Target, archaeal large ribosomal subunit protein uL29: MVLLRNSEIMEMSEKVMQEKLIEMRKELLTEYTKLSAGGVAENAGKLSEMKKTIARIKTIGGIKGYKING

Starting binder, a nanobody (VHH): QVQLQESGGGLVQPGGSLRLSCAASGLIDSILDVGWFRQAPGKEREFVAMISWKGGSTDYADSVKGRFTISRDNGKNTVYLQMDSLKPEDTAVYYCAALRSVLRSYRKPSGYSSWGQGTQVTVSS

Predicted structure:
């Protein structure tokens, strides 16, 4: 399985990073909505990986001086 | 569930231009990015360019920056690759592909779930 690596995130422009962050937050909200409705997380590994990837984007964006919101 | 169809390939002289089209149909709302890749004989598919389906941000391989432009037509489900200043090393089959997973790299072929059948671009004197 090929996931986003730090080196790939470092190559993203500010616009791409911002759009990826928005996309990930929307999917994360969808998964949390399922959990709030009394369901079991269908893919707990996916949730963990999304959270880690969001953190990596924010960290790398900060290092590069980008203003990434979300 | 996403279908992609490339068109616009052909034979062109060095320094010439071509415009490739990638028409998307099916579950197009599931698309996050559309990427163009190319494959020369005996080589692996390599990343050329990406456009975000909804946001419109772009990225390019270093080898094509300044020469190729990826765009999407508003109101149509078609992505274009404008290729200018073509060189013999641009000769390849060009594929468009749709990425539908937030966790996959848009620079890697393995991240893409749907592929077109390809269109040949040949740059030769």
């Amino acid at each position: 399985m090929v996931l986003l690596r730090n080196s790939e995130i470092m190559e993203m422009s500010e616009k791409v990073m911002q759009e990826k962050l928005i996309e990930m937050r929307k999917e994360l909200l969808t998964e949390y909505t399922k959990l709030s409705a009394g369901g079991v997380a269908e893919n707990a590994g996916k949730l963990s990986e999304m959270k880690k990837t969001i953190a990596r984007i924010k960290t790398i964006g900060g290092i590069k001086g980008y203003k990434i919101n979300g | 569930q996403v279908q992609l169809q490339e068109s616009g390939g052909g034979l062109v002289q060095p320094g010439g231009s071509l415009r490739l089209s990638c028409a998307a149909s099916g579950l197009i709302d599931s698309i996050l990015d559309v990427g163009w890749f190319r494959q020369a004989p005996g080589k692996e598919r390599e990343f050329v360019a990406m456009i975000s389906w909804k946001g419109g941000s772009t990225d390019y391989a270093d080898s094509v920056k300044g020469r190729f432009t990826i765009s999407r037509d508003n109101g149509k489900n078609t992505v274009y690759l404008q290729m200018d200043s073509l060189k013999p090393e641009d000769t390849a089959v060009y594929y468009c592909a749709a990425l539908r997973s937030v966790l996959r790299s848009y620079r890697k072929p393995s991240g893409y779930s749907s592929w077109g059948q390809g269109t040949q671009v040949t740059v030769s004197s």

The site was mostly helical. Target M12, V16, M24 and M50 offered hydrophobic surface among acidic residues (E8, E11, E19, E23, E27, E49) and lysines (K15, K20, K46), with an N-terminal loop alongside. The nanobody approached with CDR1 (D33), CDR2 (M50 to S57) and CDR3 (V102 to R107), numbered sequentially rather than by an antibody scheme.

All complexes here were modeled, so every binding outcome is a prediction rather than a measurement. Each variant was built on the best design so far, the incumbent, and mutations always refer to the binder.

The first variant was S101D/S105K, in CDR3. S101 had no steady contact, and S105 hydrogen-bonded to target E8. With both mutations in place, predicted binding rose, and this became the incumbent. D101 formed a salt bridge with target K46. K105 formed one with target E8, lay along V2, L3 and L4, and made a backbone hydrogen bond with V2. Each new charge met an opposite one, so either could have helped.

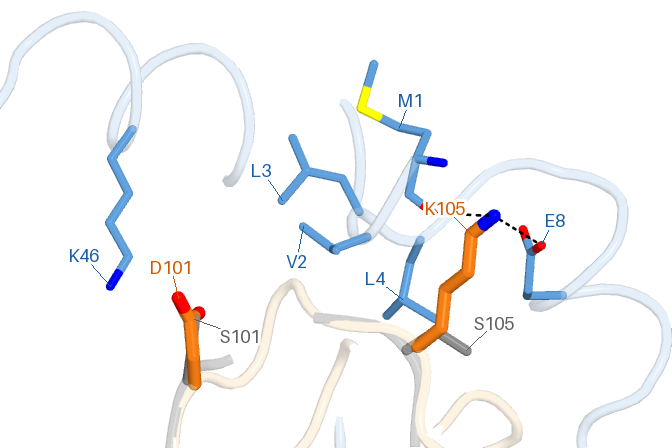
S105K and S101D near target V2, L3, L4, E8 and K46, with old side chains gray, new ones orange and target residues blue. Throughout, dashed lines are the polar contacts of just the one model drawn; the text follows the consensus of the predictions, so the two can differ.

Next came S52K/S57A/G111S. In CDR2, S52 and S57 both hydrogen-bonded to target E19, and S57 also rested on K15 and V16; G111 had no steady partner. Against the incumbent, the variant likely won on predicted binding, and all three mutations were kept. K52 stretched across target E19 and K20 to a salt bridge with E23, A57 retained the packing and a backbone hydrogen bond to E19, and S111 grazed V2. Binder G56 and V102 gained backbone hydrogen bonds to target E19 and K20. The closer fit along the helix plausibly outweighed losing the salt bridges from binder D33 and D101.

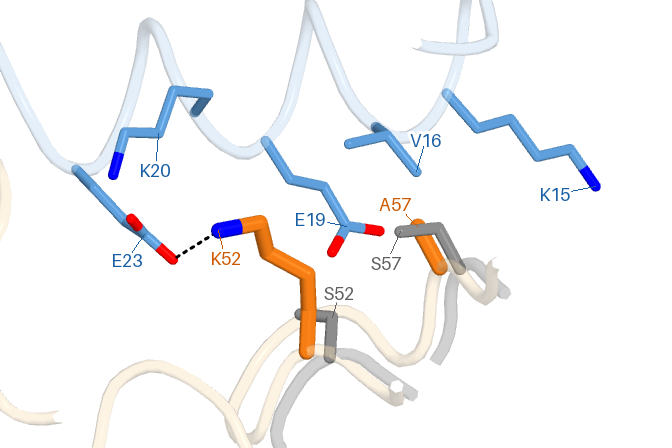
S57A and S52K with target K15, V16, E19, K20 and E23.

K52I/S111A replaced the lysine that paired with target E23 and the serine that grazed V2. Modeled recognition of the target was about equal to the incumbent's, so the incumbent stayed. I52 packed on target V16, E19 and K20, A111 packed on V2, and binder D33 recovered its salt bridge with target K20. Packing and that restored pair may have offset the lost bond to E23, so a positive charge at 52 seemed optional.

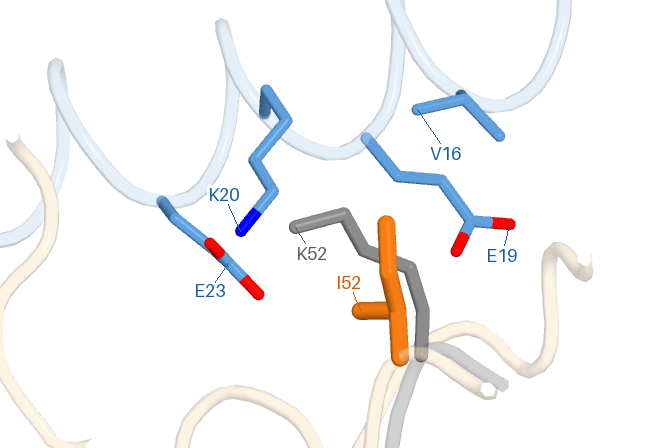
K52I beside target V16, E19, K20 and E23.

K52E/R104A reversed the charge facing target E19 and E23 and shortened an arginine that rested on V2. The complex was predicted to form far less readily. No reliable pose emerged, leaving no contacts to read, but a glutamate between two target glutamates would be expected to repel them.

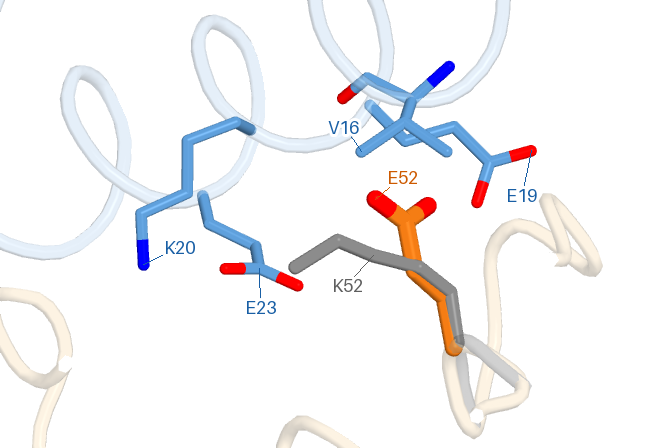
K52E laid onto the earlier pose, with target V16, E19, K20 and E23.

A57H/T58I changed the alanine set against target K15, V16 and E19, and a threonine that brushed S13 and V16. Next to the incumbent, this variant was predicted to bind much worse. The model could not place it with confidence. Since the backbone at 57 lay close enough to hydrogen-bond to the helix, a ring may have lacked room, though T58I could also have been responsible.

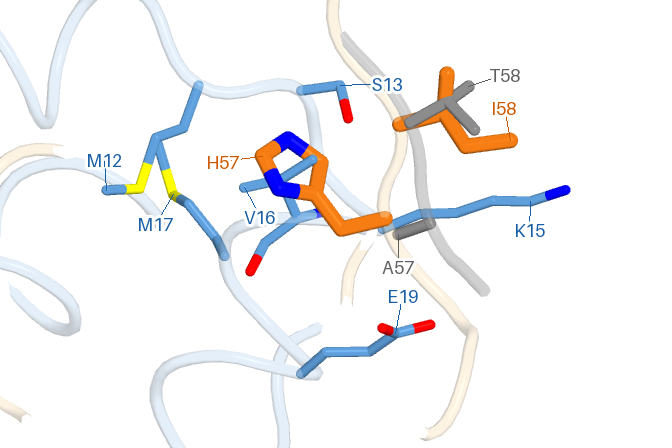
A57H and T58I laid onto the earlier pose, near target M12, S13, K15, V16 and E19.

A57K/L103F/K105L altered the same alanine and two CDR3 residues. L103 packed on target K46, E49 and M50 and bonded to the L4 backbone, while K105 held E8 and the N-terminal loop. Computed binding was far worse than the incumbent's. There was no dependable pose, and crowding at 57 or 103 could not be separated from the loss of a polar group at 105.

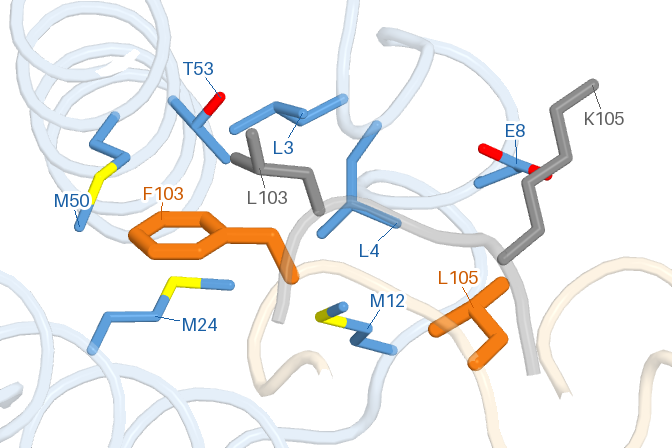
L103F and K105L with target L3, L4, E8, M12, M24, M50 and T53.

R104I/S110G/S111Q changed three residues near target V2, which R104 packed on and the serines only skimmed. With these mutations, predicted binding fell sharply. I104 made glancing contact with target L4 and K20, G110 had no steady partner, and Q111 packed on V2. Binder K105 lost its backbone hydrogen bond to V2. These modest changes did not explain so large a drop, although altered CDR3 shape or flexibility was a possibility.

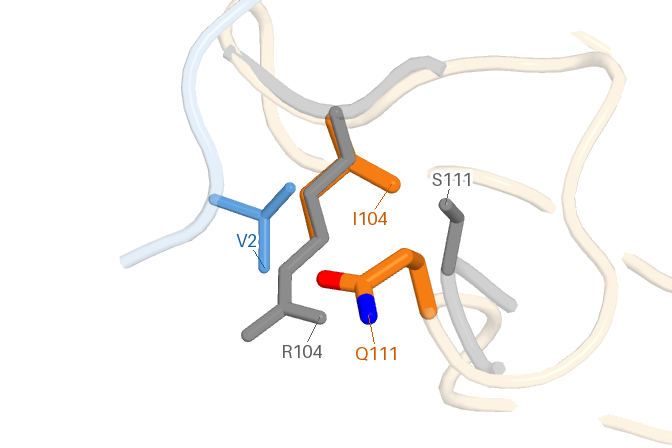
R104I and S111Q beside target V2.

R104A/K105S trimmed the arginine on target V2 and the lysine paired with E8. The variant likely tied with the incumbent on modeled binding and was not adopted. A104 touched the target only lightly, but S105 kept the backbone bond to V2, packed on L4 and hydrogen-bonded to E8, and binder K108 settled against V2. Neither long basic side chain appeared essential. That also made K52E the likelier culprit in K52E/R104A.

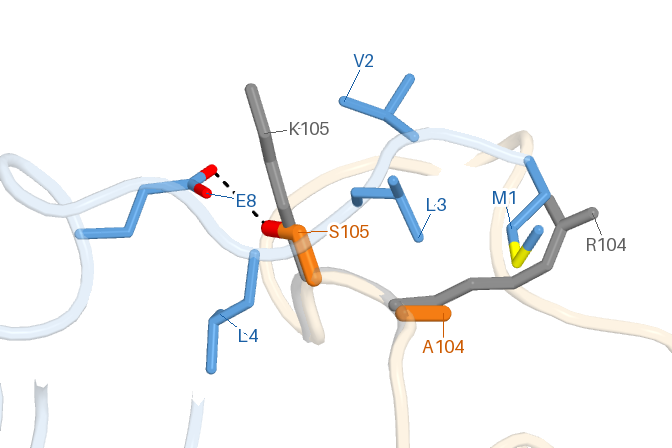
K105S and R104A with target M1, V2, L3, L4 and E8.

D59L/R107F made two peripheral residues hydrophobic. D59 had no steady contact, and R107 by then only brushed target E11. Predicted recognition was far poorer than in the incumbent. No trustworthy pose was found, and the sparse earlier contacts offered no explanation.

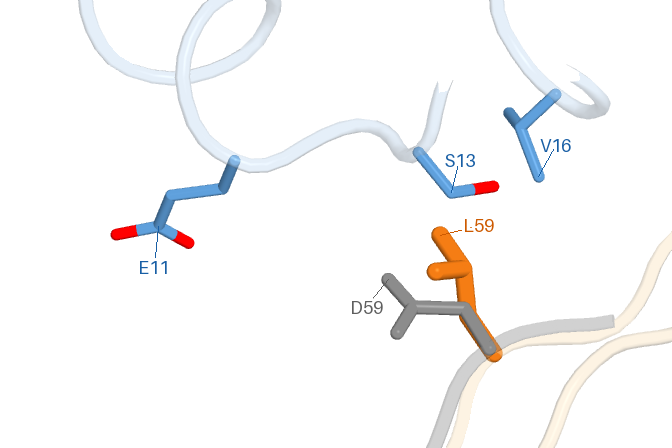
D59L near target E11, S13 and V16.

G55D/V102K introduced two charges. G55 skimmed target E19, while V102 packed on target E23, M24, E27 and M50 and made a backbone hydrogen bond to K20. The modeled complex formed much less readily. It had no settled pose, but an acid near E19 and a lysine forced against methionines were both plausible liabilities.

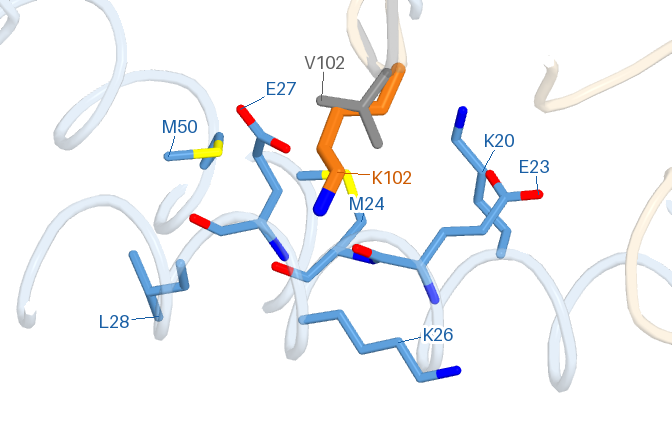
V102K laid onto the earlier pose, among target K20, E23, M24, E27 and M50.

L32W/K105Y introduced two aromatics. L32, in CDR1, packed on target E23, and K105 engaged E8 and the N-terminal loop. The variant was predicted to bind better and became the incumbent. W32 covered both target E23 and E27. Y105 packed on target L4, E8, E11 and M12 and hydrogen-bonded to E11. Binder K108 took over the salt bridge to E8, and R104 gained a backbone hydrogen bond to target K20, although backbone pairing with the N-terminal loop was lost. Broad rings can cover methionine and the aliphatic stems of glutamates, which probably helped, but neither mutation was tested alone.

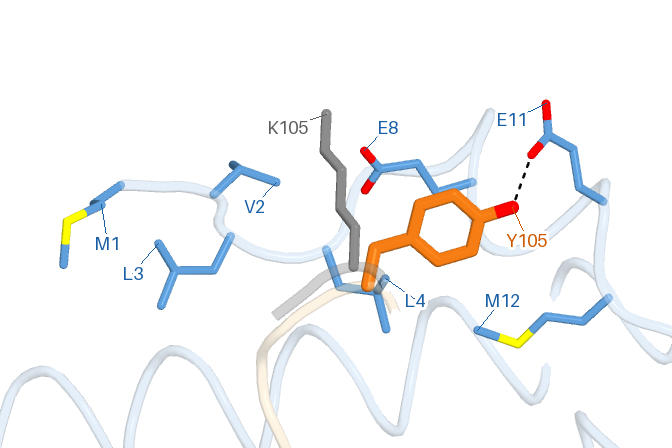
K105Y with target V2, L3, L4, E8, E11 and M12.

A57Y/V102K enlarged the alanine on target K15, V16 and E19 and the valine on E23, M24 and E27. Expected binding was far below the incumbent's. The pose shifted, and Y57 exchanged the backbone hydrogen bond to target E19 for a side-chain one. K102 formed a salt bridge with target E23 but left M24 and E27, and binder M50 came off target V16. The new polar contacts apparently did not compensate for the disturbed packing.

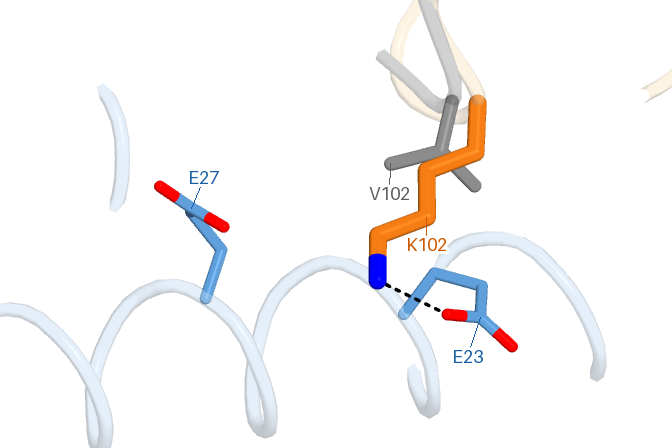
V102K with target E23 and E27, the old binder laid onto the new pose.

T58L/Y106L changed a threonine at the edge of target V16 and the tyrosine packed on M12 and V16. With the two leucines in place, computed binding dropped steeply. No confident placement resulted. Leucine may have covered that patch less well than tyrosine, though this was also another loss involving a hydrophobic residue at 58.

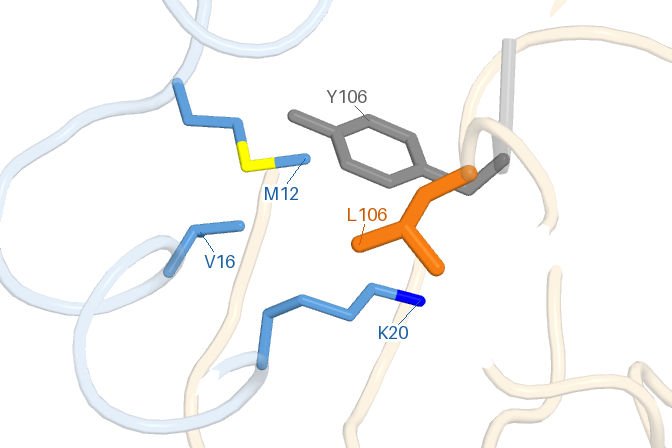
Y106L near target M12, V16 and K20.

D33E/G55K/Y106W changed an aspartate near the like-charged target E23, the glycine beside E19, and the tyrosine on M12 and V16. Against the incumbent, it likely lost on predicted binding, by a wide margin. E33 remained near target E23, and K55 added a like-charge approach to K26. W106 packed on target V16 and K20 but left M12, while binder M50 again lost V16. Both repulsion and a poorer hydrophobic fit could have contributed.

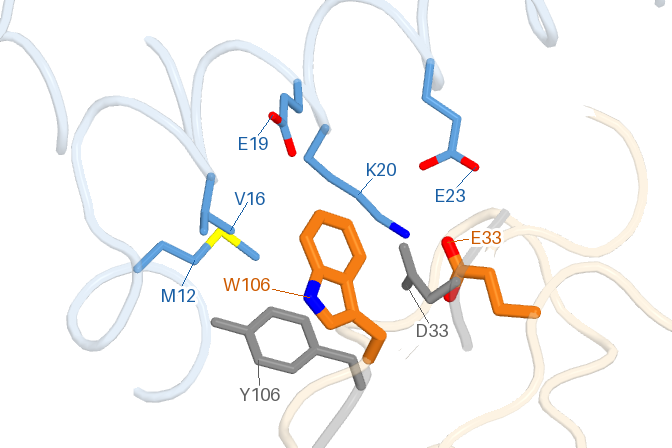
Y106W and D33E with target M12, V16, E19, K20 and E23.

D59N/Y106R neutralized an aspartate that grazed target E11 and replaced the same tyrosine on M12 and V16. Modeled recognition was much poorer than the incumbent's. No reliable pose appeared. Arginine would have put a charge on hydrophobic surface near target K20, a likelier problem than the conservative D59N.

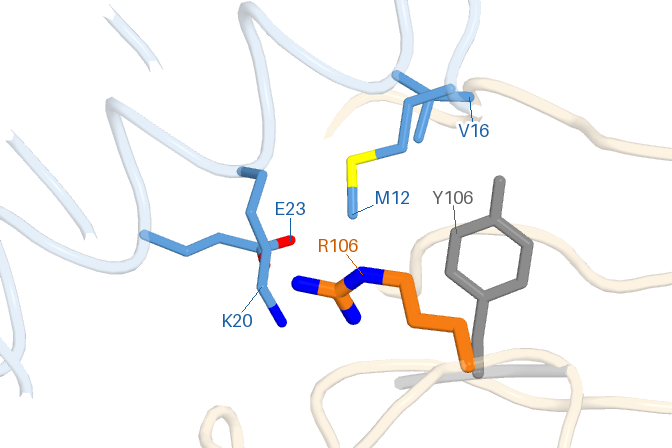
Y106R laid onto the earlier pose, with target M12, V16, K20 and E23.

W32K/Y106I replaced the rings on target E23/E27 and M12/V16. The complex was predicted to form far less readily. K32 packed on target E23 and gained a salt bridge with E27, but I106 only grazed V16 and K20, and binder Y105 lost its packing on E11 and M12. Every replacement of Y106 had come in a much poorer variant, suggesting that tyrosine fitted particularly well, although each had accompanying mutations.

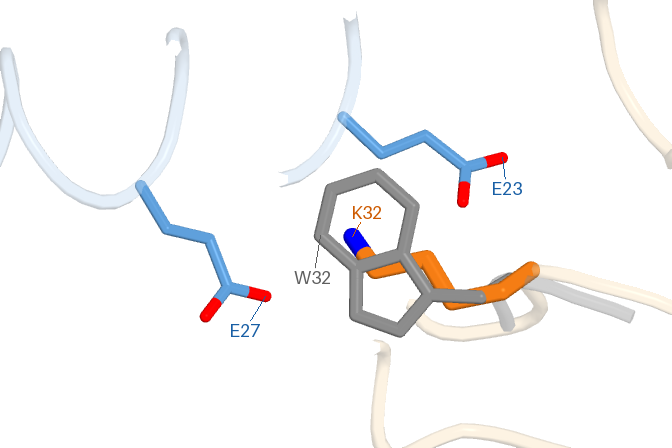
W32K beside target E23 and E27.

The best design overall carried L32W/S52K/S57A/S101D/S105Y/G111S. It had a confidently modeled interface and was predicted to bind far better than the starting nanobody.

Final sequence: QVQLQESGGGLVQPGGSLRLSCAASGLIDSIWDVGWFRQAPGKEREFVAMIKWKGGATDYADSVKGRFTISRDNGKNTVYLQMDSLKPEDTAVYYCAALRDVLRYYRKPSSYSSWGQGTQVTVSS

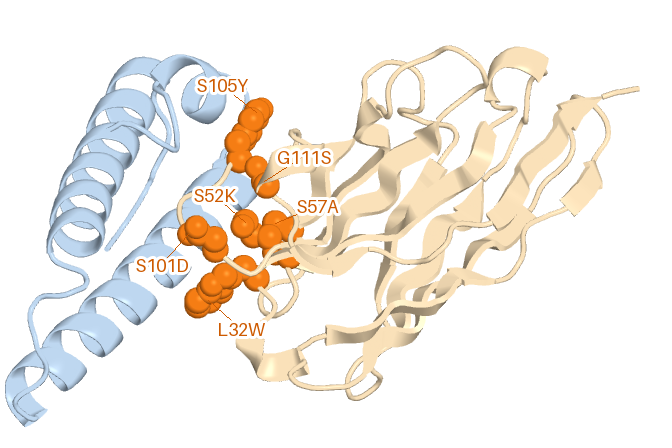
The whole final complex, with the target pale blue, the binder pale orange and side chains that differ from the start as orange spheres.

For this target, the predictions favored close packing along the helix, supported by hydrogen bonds to target E19 and K20 from the binder backbone at 56, 57, 102 and 104. In CDR3, they favored tyrosine at 106 over target M12 and V16, with compact hydrophobic V102 and L103 around target M24. Position 105 accepted serine or lysine, but the best design used tyrosine to reach target E11 and M12, leaving binder K108 to pair with E8. Elsewhere, they favored a small residue at 57, lysine or isoleucine at 52, and tryptophan at 32 across target E23 and E27.

With the caveat that mutations always came in groups, the predictions argued against an acid at 52, charges at 55, bulk at 57, larger hydrophobics at 58, lysine at 102 and replacing Y106. Despite the target's many glutamates, a new salt bridge did not rescue predicted binding in variants that gave up packing on M12, V16 or M24 along with other close contacts.